# Mutations in a nanobody against a Roseburia ubiquitin-like domain-containing protein

The target is a ubiquitin-like domain-containing protein from Roseburia.

Target sequence, possibly a single domain: MEEKVVVEFINDMKQTHVDLEIPLEITANDLVLALNEAYGLGMDTDNIFSCYLVAENPIAFLRGNKTLKEFGIRNGSYIIYRRA

Starting nanobody, numbered sequentially along the chain: QVQLQESGGGLVQAGGSLTLSCAVSGLTFSSSVMGWFRQAPGKEREFVAAIAINVGITYYTDSVKGRFTISRDNAKNTVFLQMNSLKPEDTAVYYCAARRFNSDGLDSPNDDYTYWGQGTQVTVSS

This is the structural model for those sequences.
């Protein structure tokens, strides 16, 4: 059974937000790659370990090979794209 | 040579369930966004649900949240729509659709989708 949570994805560059259901077993790098592709965020994923998304509830920088479950992502978390 | 073929439609009583399937060929399935749309008689086609195939991130229109579940089986190149607690208002032709990468996200309108199936009828009797 794939465990999913509802998060609010905020694209601060476009001033948009959307509720997405995201599996907890994927890694932060998987999430970064997927949202970058799906939303055309413009991240330079050739250097994936320098790419991140900001989380709130809990506060975290989502990057690397830990799973979203390991970061503590849960229903009601925010995942935020801001330009560096 | 991209083919999307829906199946699983039919007649069901209100409160019932159906599972729609969409078999996909001729497209790189794992790098696709797949969606379900529906069109009731005399109405515009409307978005129902989408899934980013590689990671399983999903998005739903408000009227189906909690009742419908979009999923996929990557080994079979198949997308599903599990429809529970069906209402007469869900009566429509349901279309499977696919798009390649673009910048409009999972919540994009139907003009982003390039490939479409033929549709399968779902009829919910009261």

All structures and binding effects here are computed estimates that await experimental confirmation.

## Y59I

The Y59I mutant's predicted binding is far weaker than that of the starting design, which remains the incumbent. Tyr59 in the binder's CDR2 rests against target Val18 and Leu20, whereas the mutant cannot be placed reliably. A shorter, branched side chain may cover this hydrophobic strand surface poorly.

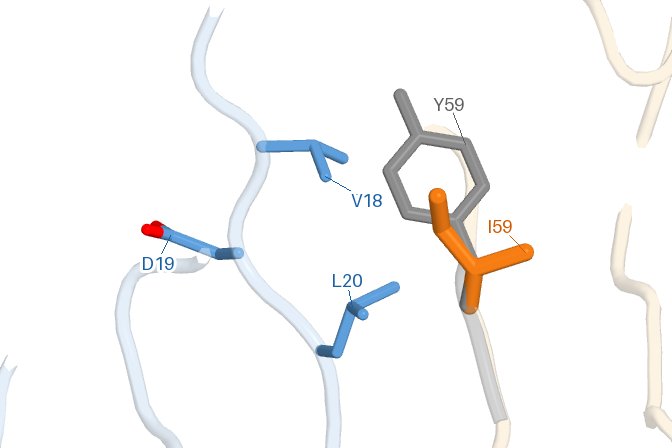
Y59I laid onto the earlier pose, with the old side chain gray, the new one orange and target Val18, Asp19 and Leu20 blue. The close-ups each come from a single predicted structure, whose polar contacts are dashed; the text counts only contacts that most of the models share.

## G56S

G56S is predicted to be highly detrimental to binding. The backbone of Gly56 in CDR2 hydrogen-bonds to target Lys4, but serine yields no dependable binding geometry. The loop may need glycine's flexibility or small size, and Gly56 stays.

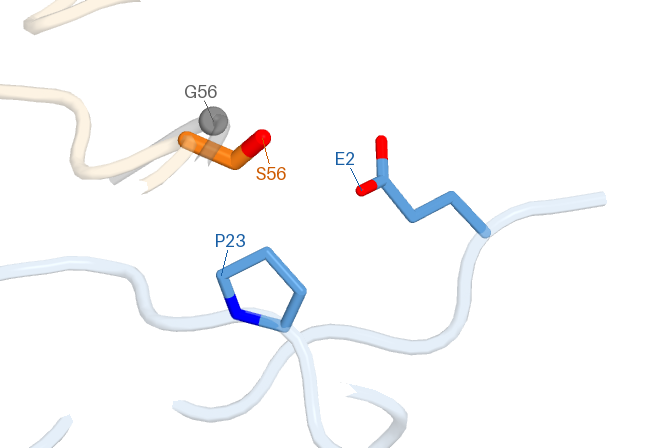
G56S laid onto the earlier pose, near target Glu2 and Pro23.

## L106M

With L106M, the modelled complex seems much more loosely bound. Leu106 in the binder's CDR3 contacts target Leu20 and makes a backbone hydrogen bond to target Tyr39. Methionine is also hydrophobic, so shape may matter, though the mutant's placement is too uncertain to tell. Leucine is retained.

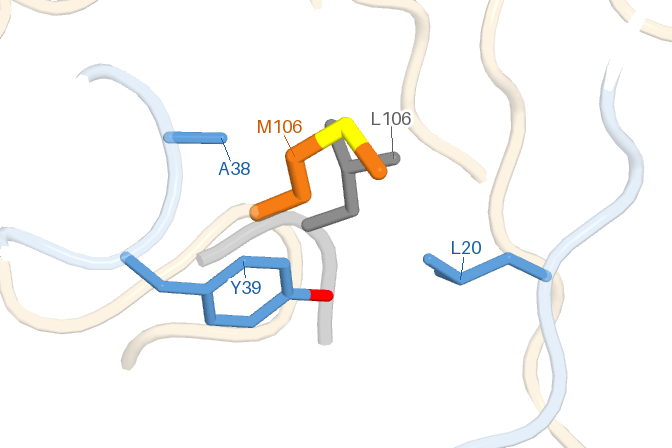
L106M beside target Leu20, Ala38 and Tyr39.

## F101L

The model suggests that F101L leaves affinity far lower than before. Phe101 in CDR3 lies against Glu37 on a target helix, and no trustworthy complex emerges with leucine. The broad ring, which is kept, may support either that contact or the loop's shape.

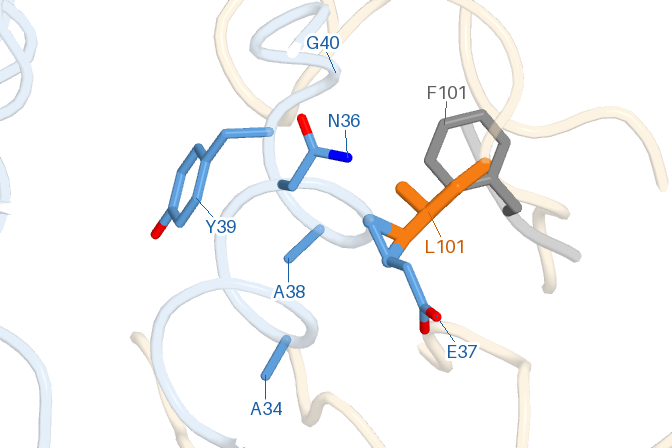
F101L with target Ala34, Glu37, Ala38 and their neighbours.

## D104F

Modelling suggests that the binder gains affinity upon D104F, and this mutant becomes the incumbent. Asp104 in CDR3 only grazes target Ala38 and Tyr39, and phenylalanine only grazes that alanine. These contacts do not explain the gain, which might come from removing a negative charge near an acidic target.

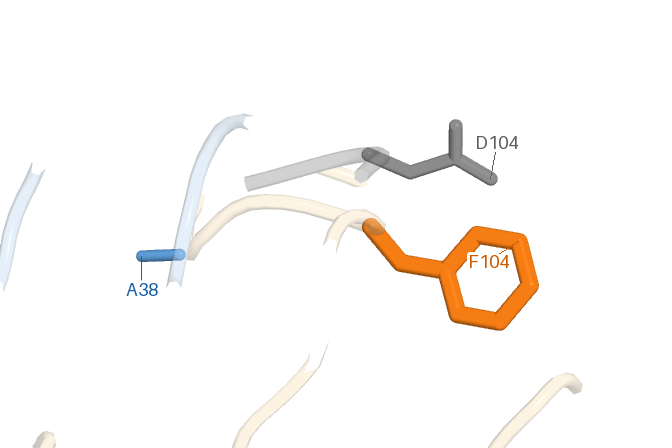
D104F beside target Ala38.

## Y59F and L106I

The mutant combining Y59F and L106I is predicted to bind far more weakly than the incumbent and is dropped. Both original binder residues contact target Leu20, and the mutant has no reliable bound arrangement. Either the missing hydroxyl at 59 or the shifted branching at 106 could be responsible.

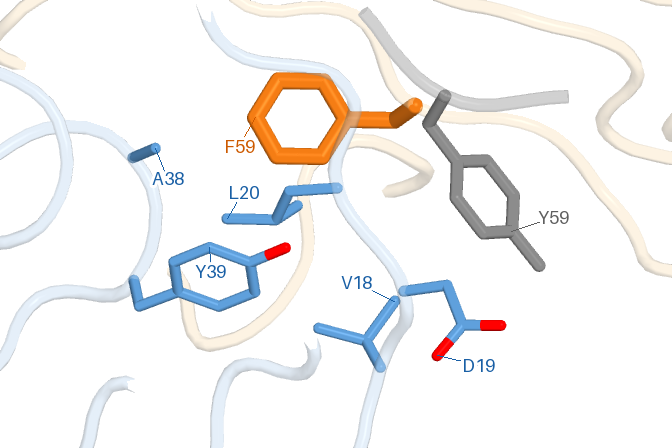
Y59F with target Val18, Asp19, Leu20, Ala38 and Tyr39.

## F101A and N102S

Applied together, F101A and N102S are predicted to be detrimental to binding. In the incumbent, Phe101 only brushes target Glu37; alanine packs against it and adds a backbone hydrogen bond with target Ala38. Binder residue 102 touches both lightly before and after. The contacts do not account for the loss, and neither mutation is kept.

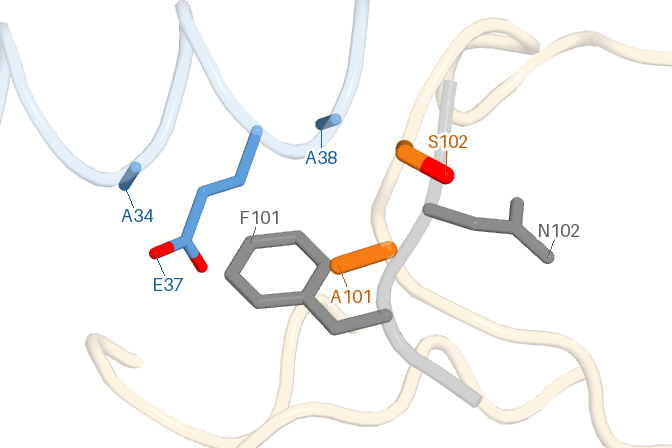
F101A and N102S near target Ala34, Glu37 and Ala38.

## S31R and A52L

With S31R and A52L, the modelled complex seems more tightly bound, and both carry forward. Neither Ser31 in the binder's CDR1 nor Ala52 in CDR2 contacts the target consistently. Arg31 now forms a salt bridge with target Glu37, while Leu52 reaches target Ala38. Charge pairing and hydrophobic contact both plausibly suit this helix, but their contributions cannot be separated.

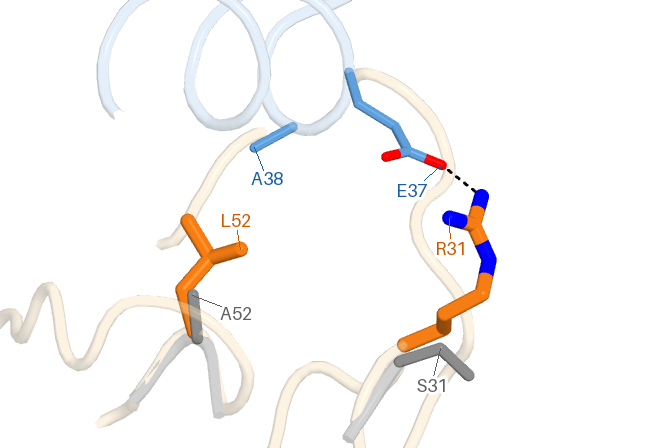
S31R and A52L with target Glu37 and Ala38.

## T58A

The model suggests that T58A leaves affinity far higher than before, making this mutant the incumbent. Residue 58 in CDR2 keeps its backbone-to-backbone hydrogen bond with Glu21 on a target strand. Framework Tyr60 gains a hydrogen bond to the same glutamate, while binder Gly56 loses its bond to target Lys4. The smaller side chain may give Tyr60 and the glutamate room to meet.

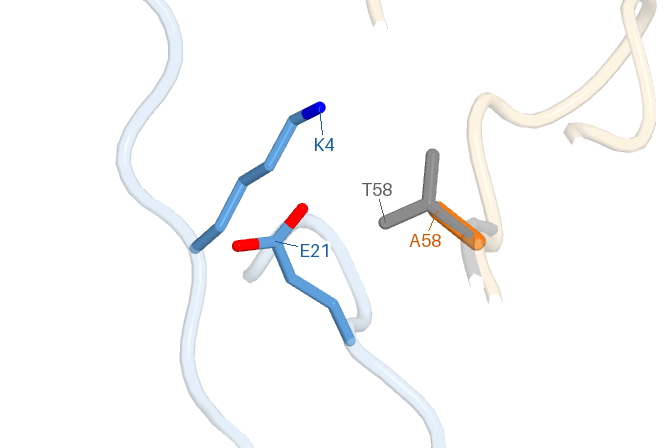
T58A beside target Lys4 and Glu21.

## G56D and D107A

Modelling suggests that the binder loses affinity upon G56D and D107A, so both are discarded. Binder Gly56 makes only glancing contacts. Asp56 meets target Pro23 and forms a salt bridge and a backbone hydrogen bond with target Lys4, but sits near the like-charged target Glu2. In CDR3, alanine gives up Asp107's packing against target Val18 and hydrogen bond to target Tyr39. Repulsion, loss of glycine or the missing CDR3 contacts could each outweigh the new interactions.

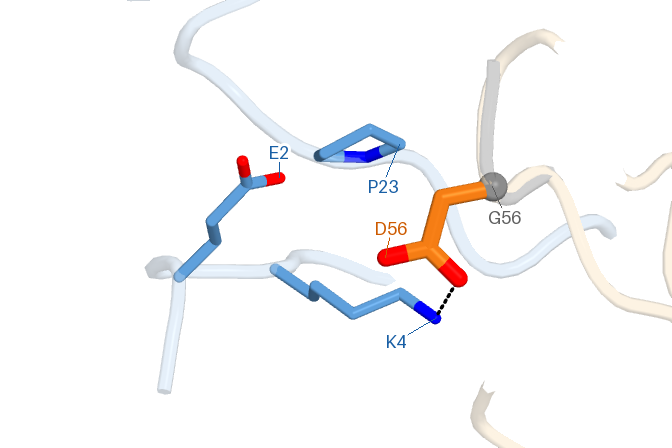
G56D among target Glu2, Lys4 and Pro23.

## I57L

Predicted binding of the I57L mutant is weaker than the incumbent's. Ile57 in CDR2 sits against target Leu20 and Ile22. Leucine keeps the Ile22 contact but trades Leu20 for the target's helical Leu31 and Leu35. Isoleucine's branching may fit the strand better, and it stays.

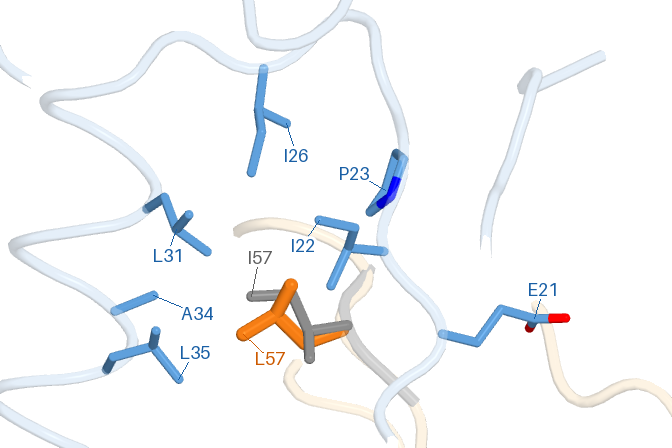
I57L with target Ile22, Leu31, Leu35 and surrounding residues.

## V55T

V55T is predicted to be neutral for binding and is not adopted. Val55 in CDR2 packs against target Ile26 and Ala34, whereas the similarly shaped but polar threonine only skims these and nearby residues. Binder Gly56 regains its backbone hydrogen bond to target Lys4, perhaps offsetting the looser packing.

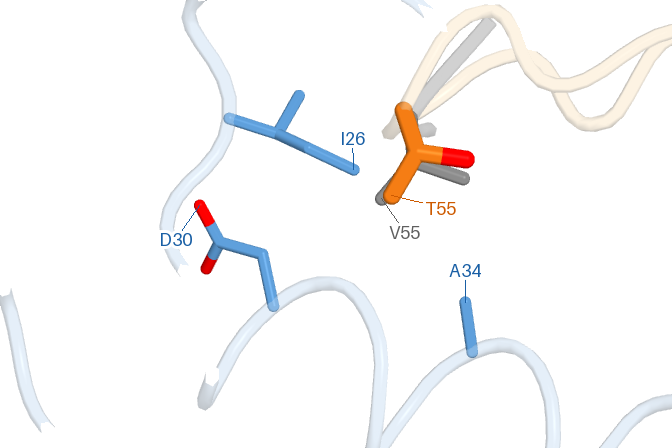
V55T near target Ile26, Asp30 and Ala34.

## S103A

With S103A, the modelled complex seems about as tightly bound, and the incumbent stands. Either residue in CDR3 lightly touches target Glu37 through Gly40, with alanine also brushing target Lys14, so the hydroxyl appears dispensable. Binder Arg31 loses its salt bridge to target Glu37 without evident cost.

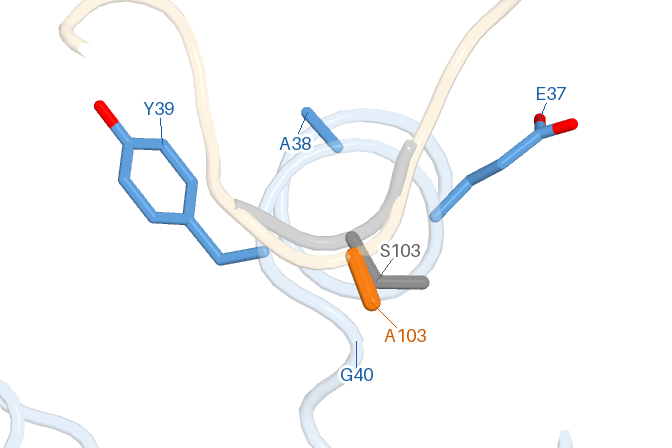
S103A alongside target Glu37, Ala38, Tyr39 and Gly40.

## F104I

The model suggests that F104I leaves affinity roughly where it was, so binder Phe104 remains. The ring marginally contacts target Ala38 and Tyr39, and isoleucine grazes only the former. Binder Asp107 also loses its contacts with target Val18 and Tyr39, suggesting that these are not essential.

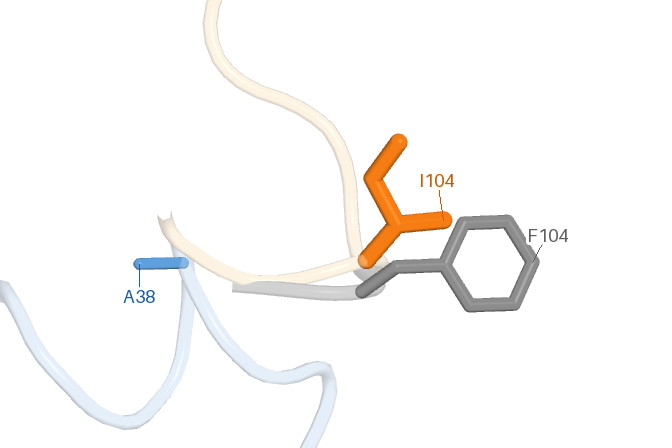
F104I beside target Ala38.

## L52F

Modelling suggests that the binder loses much affinity upon L52F, and Leu52 is retained. Both side chains lie against target Ala38, but in the mutant Asp107 disengages from target Val18 and Tyr39. Because F104I tolerates the same loss, it is an incomplete explanation. Crowding by the larger ring may contribute.

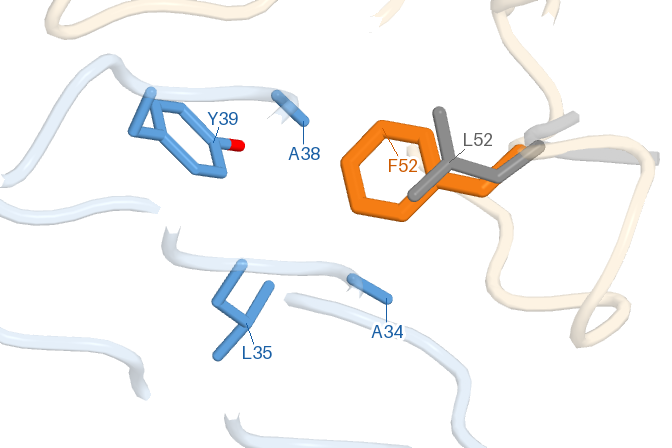
L52F with target Ala34, Leu35, Ala38 and Tyr39.

## F104M

The F104M mutant's predicted binding is on par with that of the incumbent, which stays. Methionine, like phenylalanine, makes only slight contact with target Ala38 and Tyr39. The similar showing of three nonpolar residues supports the inference that removing aspartate matters more than adding a ring.

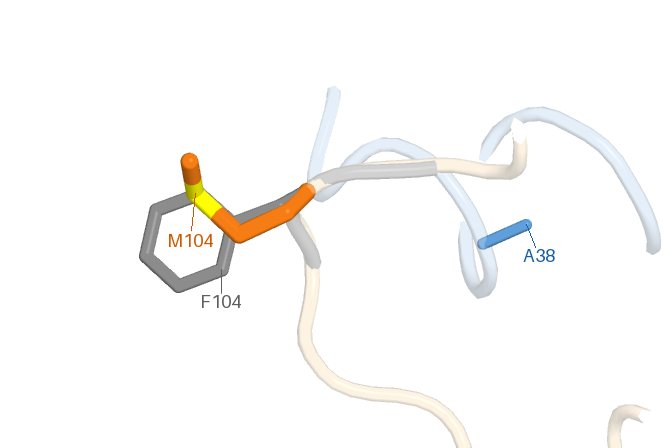
F104M beside target Ala38.

## A58L

A58L is predicted to be highly detrimental to binding and is not kept. Leucine preserves the backbone bond with target Glu21 and packs against both that residue and target Lys4. Binder Leu52 gains contact with target Ala34, and binder Gly56 bonds to the lysine again. However, binder Tyr60 loses both its hydrogen bond and its packing with the glutamate, and framework Arg72 lies near the like-charged lysine. Bulk at 58 seems to displace Tyr60, consistent with alanine also outperforming threonine.

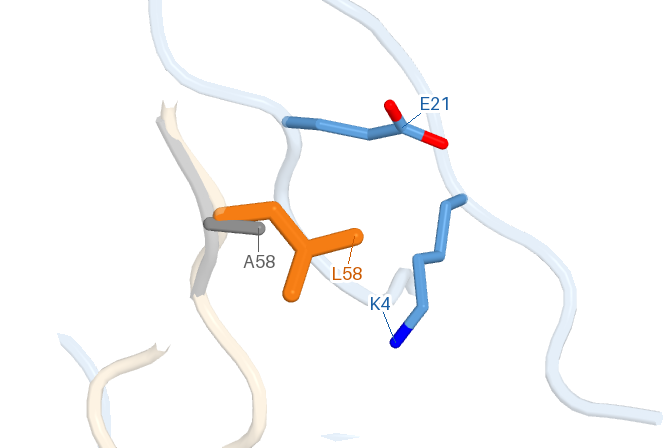
A58L beside target Lys4 and Glu21.

## The design with S31R, A52L, T58A and D104F

The best design carries these four mutations. Its interface is modelled with confidence, and it is predicted to bind far better than the starting nanobody.

Final sequence: QVQLQESGGGLVQAGGSLTLSCAVSGLTFSRSVMGWFRQAPGKEREFVAAILINVGIAYYTDSVKGRFTISRDNAKNTVFLQMNSLKPEDTAVYYCAARRFNSFGLDSPNDDYTYWGQGTQVTVSS

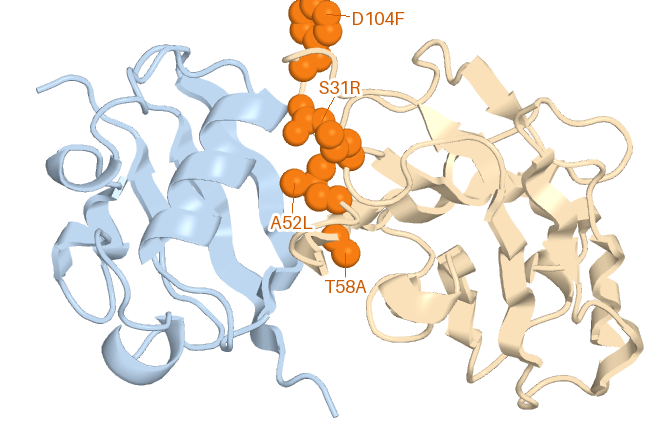
The final complex, with the target pale blue, the binder pale orange and side chains that differ from the start as orange spheres.

## What the predictions favor

The predictions favor a binder whose CDR2 pairs with the target strand at Glu21. The clearest gain comes from a small alanine at binder position 58, which appears to let Tyr60 engage that glutamate. Binder Ile57 and Tyr59 suit the hydrophobic surface of target Val18, Leu20 and Ile22, and glycine is preferred at binder position 56. Framework Lys65 and Arg72 form salt bridges with target Asp19 and Glu2, respectively, although no mutant tests them.

Around target Glu37 to Tyr39, the favored binder keeps Phe101 and Leu106, with backbone hydrogen bonds from Gly105 and Leu106. It also carries Arg31 and Leu52, whose benefit is seen only as a pair. Binder position 104 accepts several nonpolar side chains, while 55 tolerates threonine and 103 alanine.

The predictions disfavor a bulky residue at binder position 58, phenylalanine at 52 and aspartate at 104. Even swaps between hydrophobic residues at 57, 59, 101 and 106 are expected to weaken binding, and added contacts alone do not signal a better design.